Designing a Minibinder Against ArsR

The binder covers a helical surface of the regulatory protein ArsR from Sinorhizobium medicae, where aromatic and aliphatic side chains lie among charged ones.

Target sequence: MIENDIFKALADPTRRAIFEKLASGSMNASALRDGMHISQPAMSQHLHVLRDAKLVREERHGRFVNYEVDPEGLALIAGWLTKYRAYWPARIDALRDLLKDMGQ

Starting binder, three helices in 81 residues: SSEEAKRKAIAGLSELIEQAYIMPAVIPRPDIKAILRQLLAKIQELKEIVKTNENPDKAEVANYLDQILSLSNQVFEKLDQ

Structure prediction before any mutation:
């Protein structure tokens, strides 16, 4: 399921940091690694996971490759957030009932 | 049972925490990120209260849930803008 793919891709804190960096602007893999203390193969694997989830895409300028947030991924995230608009109030109401029973 | 309700409540709060961790990364809006940080902190605080107290103060718990709901609604209202 698309929602599960997005959750799995962003479950890793490094992948969340990568996605957040790209939300500020496109950059290459070397620039993404700056300050993250991960190897080049680890970065390549993270980008592969994010690309497969349609959260990032490659932007090609001749032989140079930049990464950017994928517009398709943004649309999927917007749909996901809309679906969960009713979810959170319902879950909070259920928690209210559970927590009332806890002290009885 | 009271212990079963505690387990279910902790599981429910943990689920909200997981979702709240993801939202700042996918919403490139500093105003919404600030609200999401407050939301996450409130959920984590309530989870800790529930974990460490057999009989948490009901007014305090209700206040936490009211704040969590209010912050959640603020996020979705701003996303509409």
């Amino acid at each position: 399921m698309i929602e599960n793919d997005i959750f799995k891709a962003l479950a890793d804190p490094t992948r969340r940091a990568i996605f957040e960096k790209l939300a500020s602007g496109s950059m290459n893999a070397s620039a993404l690694r700056d300050g993250m203390h991960i190897s080049q193969p680890a970065m390549s694997q993270h980008l592969h996971v994010l690309r497969d989830a349609k959260l990032v895409r490659e932007e090609r300028h001749g032989r140079f490759v930049n990464y950017e947030v994928d517009p398709e991924g943004l649309a999927l995230i917007a749909g996901w957030l809309t679906k969960y608009r009713a979810y959170w109030p319902a879950r909070i109401d259920a928690l209210r009932d559970l927590l009332k029973d806890m002290g009885q | 049972s009271s212990e079963e309700a505690k387990r279910k409540a902790i599981a429910g709060l943990s689920e909200l925490i997981e979702q709240a961790y993801i939202m700042p990364a996918v919403i490139p809006r500093p105003d919404i990120k600030a609200i999401l940080r407050q939301l996450l902190a409130k959920i984590q605080e309530l989870k800790e209260i529930v974990k460490t107290n057999e009989n948490p103060d009901k007014a305090e718990v209700a206040n936490y849930l009211d704040q969590i709901l209010s912050l959640s609604n603020q996020v979705f209202e701003k996303l509409d803008q």

Every structure and effect on binding described here comes from computation rather than laboratory measurement. Each variant carries mutations in the best binder so far, called the template.

1. Problem: Does the Lys8Trp, Ala9Trp, Ile22Met, Glu54Ile variant bind less or more avidly than the template? Solution: Less avidly, by prediction. Both new tryptophans in helix 1 reach target Leu95 and Leu98, but binder residue 22 loses target Leu10, and binder Val50 loses target Leu99. The added bulk may disturb neighbouring packing.

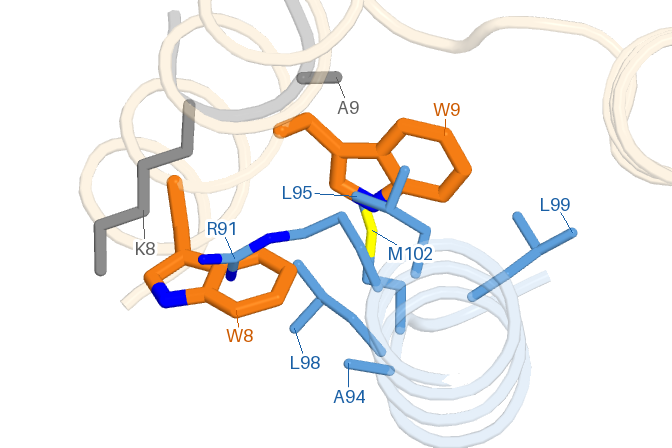
Ala9Trp and Lys8Trp near target Leu95 and Leu98, with old side chains gray, new ones orange and target residues blue. Here and below, any dashes link polar atoms that lie close in one sampled model; the text counts only contacts that most of the models share.

2. Problem: Predict the effect of Leu13Ile and Phe76Ile on complex formation. Solution: It is predicted to be disfavoured. In the template, Leu13 in helix 1 meets target Leu95, and Phe76 in helix 3 meets target Leu81 and Arg85. The variant cannot be placed reliably, so its contacts offer no explanation.

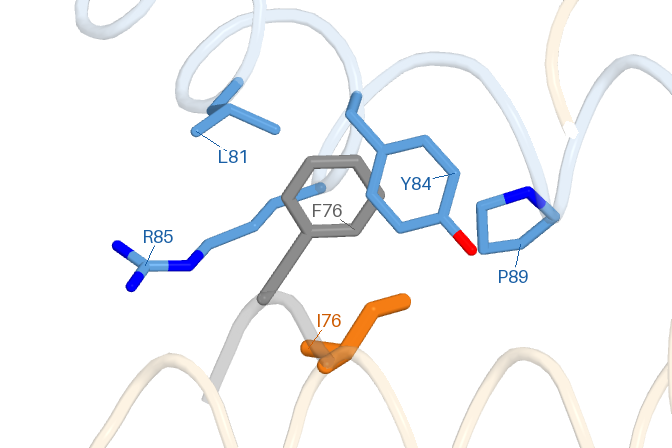
Phe76Ile with target Leu81, Tyr84 and Arg85.

3. Problem: Estimate whether Ser2Ala, Ser14Ala, Leu69Ala and Phe76Leu improve, impair or maintain binding. Solution: They are expected to impair it. In helix 3, Ala69 gives up most of leucine's contact with target Pro89 and Ile92, while Leu76 lacks the backbone hydrogen bond to target Arg85. A looser fit along this helix may be responsible.

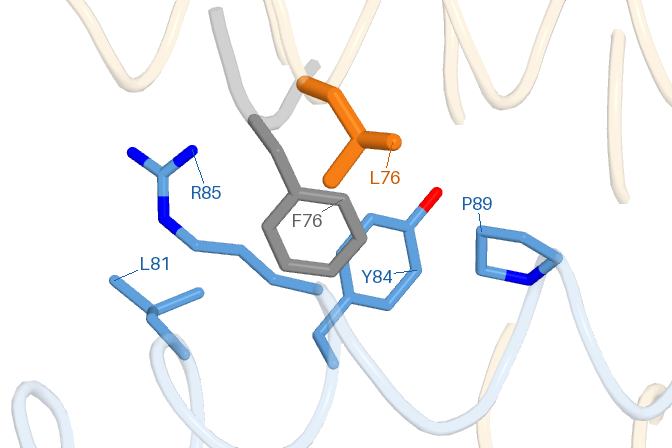
Phe76Leu beside target Tyr84 and Arg85.

4. Problem: Will the target be bound less tightly after Lys58Asn, Leu65Gln, Leu69Val and Phe76Tyr? Solution: Yes, far less tightly in the prediction. No dependable arrangement of the complex emerges. The template's Leu65 and Leu69 both cover target Ile92, so polar glutamine and shorter valine may weaken a hydrophobic patch, though neither is tested alone.

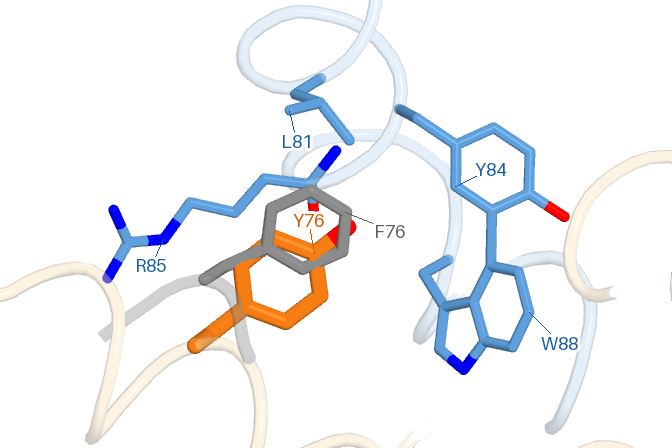
Phe76Tyr with target Tyr84, Arg85 and Trp88.

5. Problem: Do Glu15Leu and Ile22Ser leave binding intact? Solution: No, predicted binding is greatly impaired. Leucine cannot form Glu15's salt bridge to target Arg91, and serine offers little to replace Ile22 against target Phe7 and Leu10. Either loss could matter, but the variant's placement is too uncertain to tell.

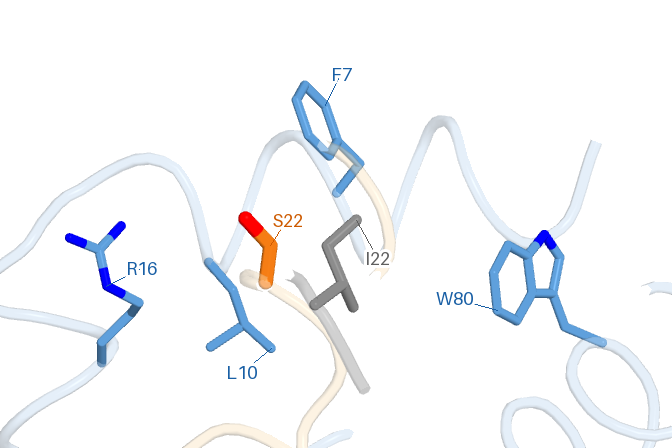
Ile22Ser with target Phe7 and Leu10.

6. Problem: Do Tyr21His, Ile43Leu, Lys47Arg and Glu77Asp strengthen binding? Solution: Yes, modelled binding strengthens, and this variant replaces the starting design as template. Leu43 in helix 2 keeps the contact with target Trp88, while the other mutated positions have little or no contact. Binder Ile22 gains target Trp80, but the contacts do not clearly explain the improvement.

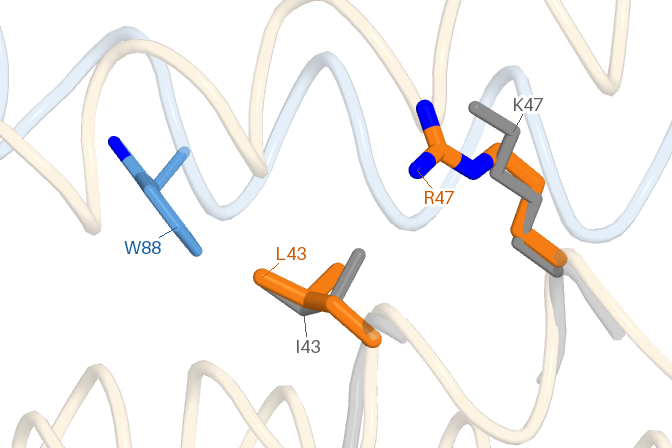
Ile43Leu and Lys47Arg with target Trp88.

7. Problem: Can you tell me whether the Val26Trp, Phe76Asp variant binds less or more avidly? Solution: Far less avidly, as computed. Trp26 adds target Leu10 and Leu81 to valine's contacts. Asp76 forms a salt bridge with target Arg85 but abandons target Tyr84 and Trp88. The charge pair may be poor compensation for an aromatic ring, or tryptophan may crowd the end of helix 1.

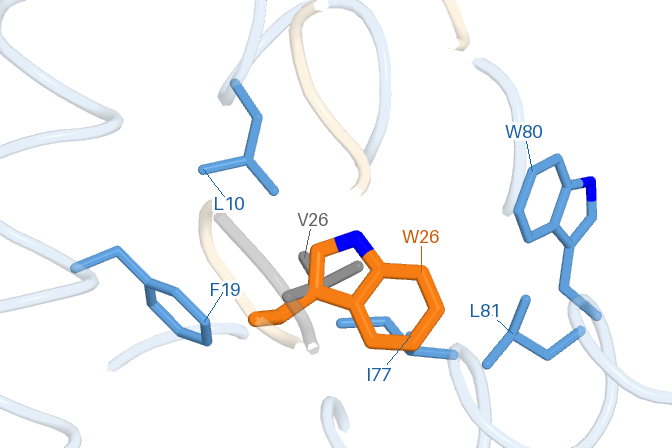
Val26Trp among target Leu10, Phe19, Ile77, Trp80 and Leu81.

8. Problem: Predict how Ser2Ala and Pro24His affect complex formation. Solution: It is predicted to be favoured, and both mutations join the template. Residue 2 trades a hydrogen bond to the backbone of target Gly103 for nonpolar contact with target Met102, while residue 24 still only grazes target Glu20. Binder Ala20 and His21 now rest against target Trp88 and Arg16 respectively, suggesting that helix 1 settles more closely.

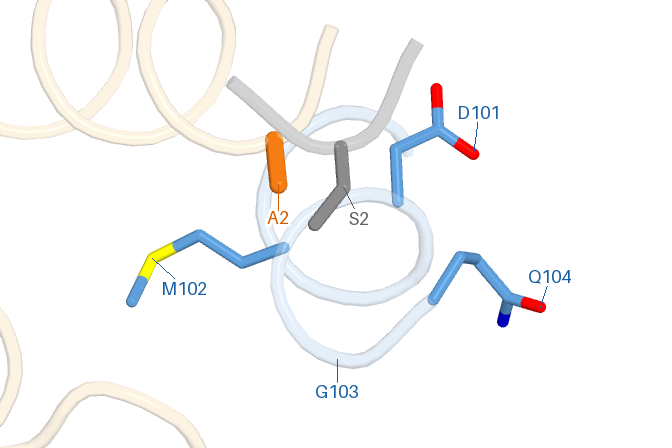
Ser2Ala near target Met102 and Gly103.

9. Problem: Estimate whether Ala9Ile and Leu13Ile improve, impair or maintain binding. Solution: They are expected to maintain it, and the template stays. Ile9 extends beyond target Leu99 to Leu95, Leu98 and Met102, but Ile13 retreats from target Leu95, and binder Val50 loses its packing. Gains and losses may cancel.

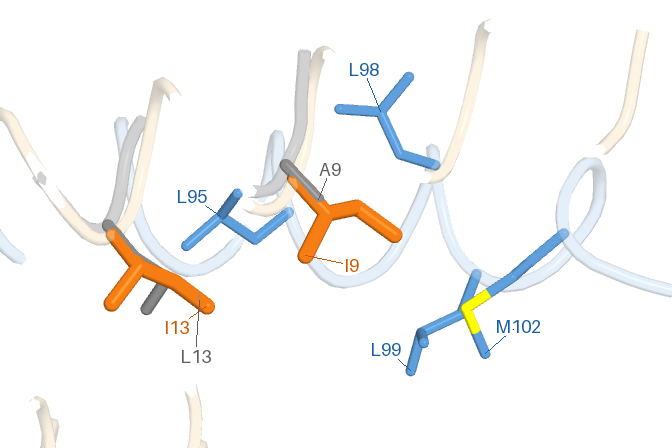
Ala9Ile and Leu13Ile with target Leu95, Leu98, Leu99 and Met102.

10. Problem: Will the target be held less tightly after Val50Met and Ser72Tyr? Solution: No, about equally tightly in the model, and neither mutation is kept. Tyr72 in helix 3 retains target Trp88 and adds hydrogen bonds to the backbone of target Tyr84 and Arg85. Met50 in helix 2 loses target Leu99, perhaps offsetting that gain.

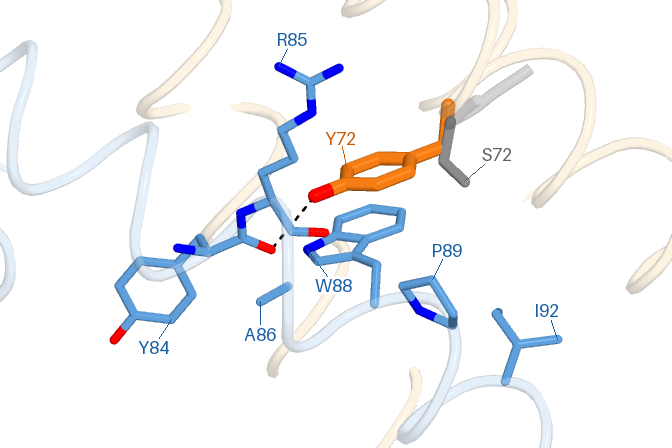
Ser72Tyr beside target Tyr84, Arg85 and Trp88.

11. Problem: Do Glu15Arg, Ala25Ser, Leu43Arg and Asn55Tyr leave binding intact? Solution: No, they impair predicted binding. Arg15 replaces the salt bridge to target Arg91 with a like charge, and Arg43 puts a charged side chain where leucine meets target Trp88. These costs plausibly outweigh Ser25's new hydrogen bond to target Glu20.

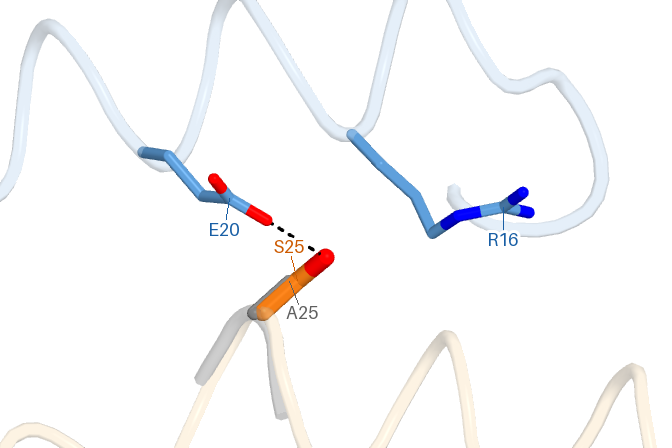
Ala25Ser with target Arg16 and Glu20.

12. Problem: Do Ala9Leu, Glu18Ser, Ile22Arg and Asp66Tyr strengthen binding? Solution: Yes, computed binding strengthens, and all four enter the template. Residue 9 shifts from target Leu99 to Leu95. Arg22 keeps target Phe7 and Trp80, aromatic rings that can suit its flat, positive tip, and binder Val26 gains target Phe7 and Leu10. Ser18 and Tyr66 lose steady contact, including residue 66's salt bridge to target Arg96. Helix 1 may fit better, but no single mutation can claim the credit.

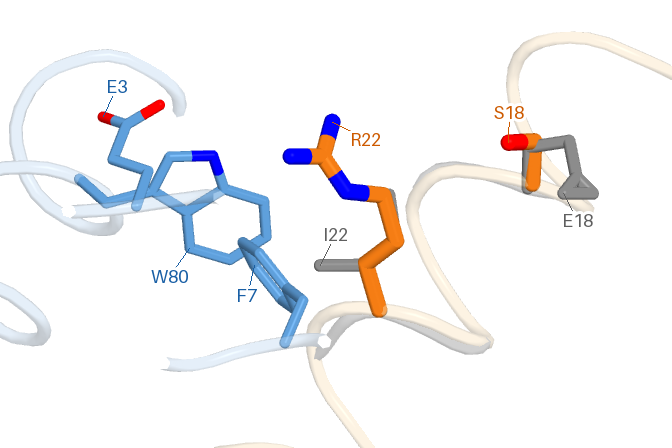
Ile22Arg and Glu18Ser near target Glu3, Phe7 and Trp80, with the old binder superimposed on the new pose.

13. Problem: Is the Arg22Ile, Met23Trp, Lys33His, Lys58Leu variant a less or more avid binder? Solution: It is predicted to be less avid. Ile22 loses target Phe7, and Leu58 exchanges a hydrogen bond to the backbone of target Leu99 for contact with target Met102. Trp23 adds target Tyr84, yet binder Leu13, Leu16 and Ala20 each lose a partner, so its larger ring may displace helix 1.

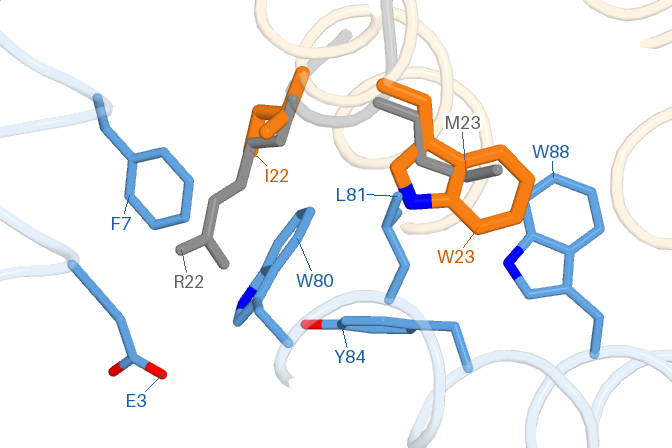
Met23Trp and Arg22Ile with target Phe7, Trp80, Tyr84 and Trp88.

14. Problem: Predict what Ser14Ala and Leu69Gly do to complex formation. Solution: It is predicted to be essentially unaffected, so the template stands. Residue 14 stays off the interface, while Gly69 largely gives up target Pro89 and Ile92. That packing appears dispensable here. Since Ser2Ala also occurs in an improved design, suspicion for variant 3 falls on Phe76Leu, although the templates differ.

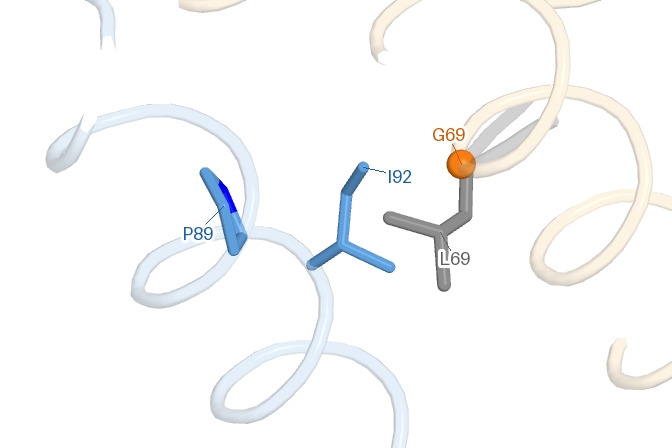
Leu69Gly with target Pro89 and Ile92.

15. Problem: Estimate whether Glu15Lys, Leu16Ile, Ala62Met and Ile68Met improve, impair or maintain binding. Solution: They are expected to impair it severely. Lys15 sets a positive charge beside target Arg91 in place of the salt bridge, and Ile16 leaves target Tyr87 and Trp88 for Arg91. Repulsion and lost packing probably outweigh Met62's new contacts with target Arg96 and Leu99.

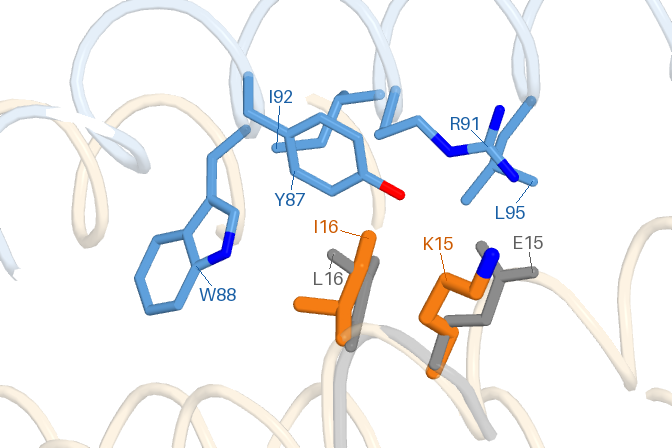
Leu16Ile and Glu15Lys near target Tyr87, Trp88 and Arg91.

16. Problem: Will the target be bound less tightly after Lys8Arg, Leu9Tyr, Arg22Asn and Leu39Tyr? Solution: Yes, far less tightly, as modelled. Tyr9 broadens its contacts around target Leu95, but the shorter Asn22 loses target Phe7. Tyr39 stays on target Trp88 while binder Leu43 loses it, which may reflect crowding along helix 2.

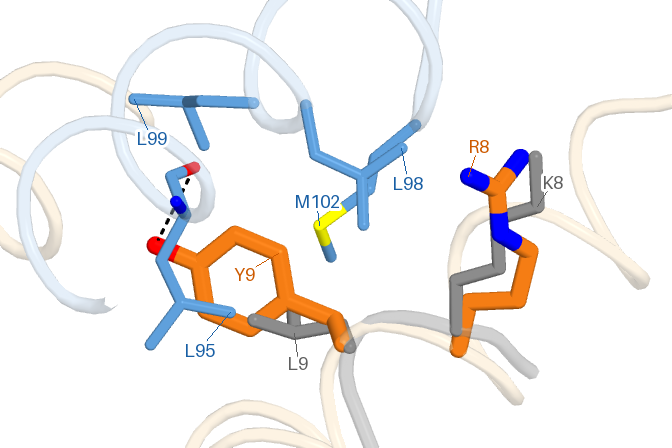
Leu9Tyr and Lys8Arg with target Leu95, Leu98, Leu99 and Met102.

The best design is variant 12, which also carries the mutations of variants 6 and 8. It is predicted to bind far better than the start, with a confidently modelled interface.

Final sequence: SAEEAKRKLIAGLSELISQAHRMHAVIPRPDIKAILRQLLAKLQELREIVKTNENPDKAEVANYLYQILSLSNQVFDKLDQ

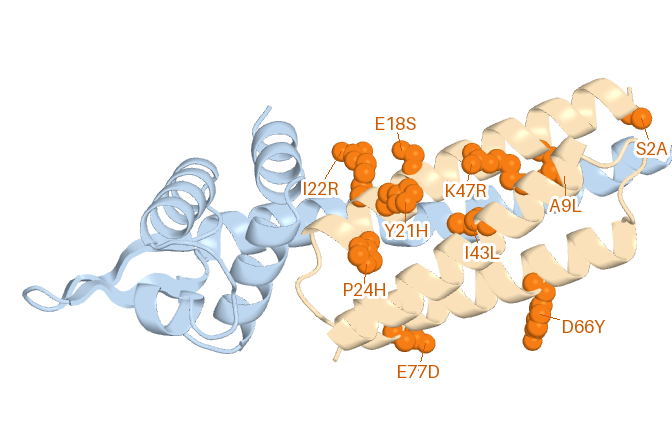
The final complex, with the target pale blue, the binder pale orange and side chains that differ from the start as orange spheres.

What, then, does this target want? The predictions favour an acidic residue at binder position 15, facing target Arg91: every variant replacing Glu15 fares worse, although always alongside other mutations. The same holds for binder Phe76, against target Tyr84, Arg85 and Trp88. Medium-sized hydrophobic side chains at binder positions 16, 23, 39 and 43 surround target Trp88, while binder Arg22 and Val26 cover target Phe7 and Trp80. Binder leucines 9, 13 and 65 meet target Leu95.

The predictions argue against positive charge at binder position 15, short polar side chains at 22, and large aromatic rings at 9, 23 or 26. They favour preserving this packing over adding contacts at its expense.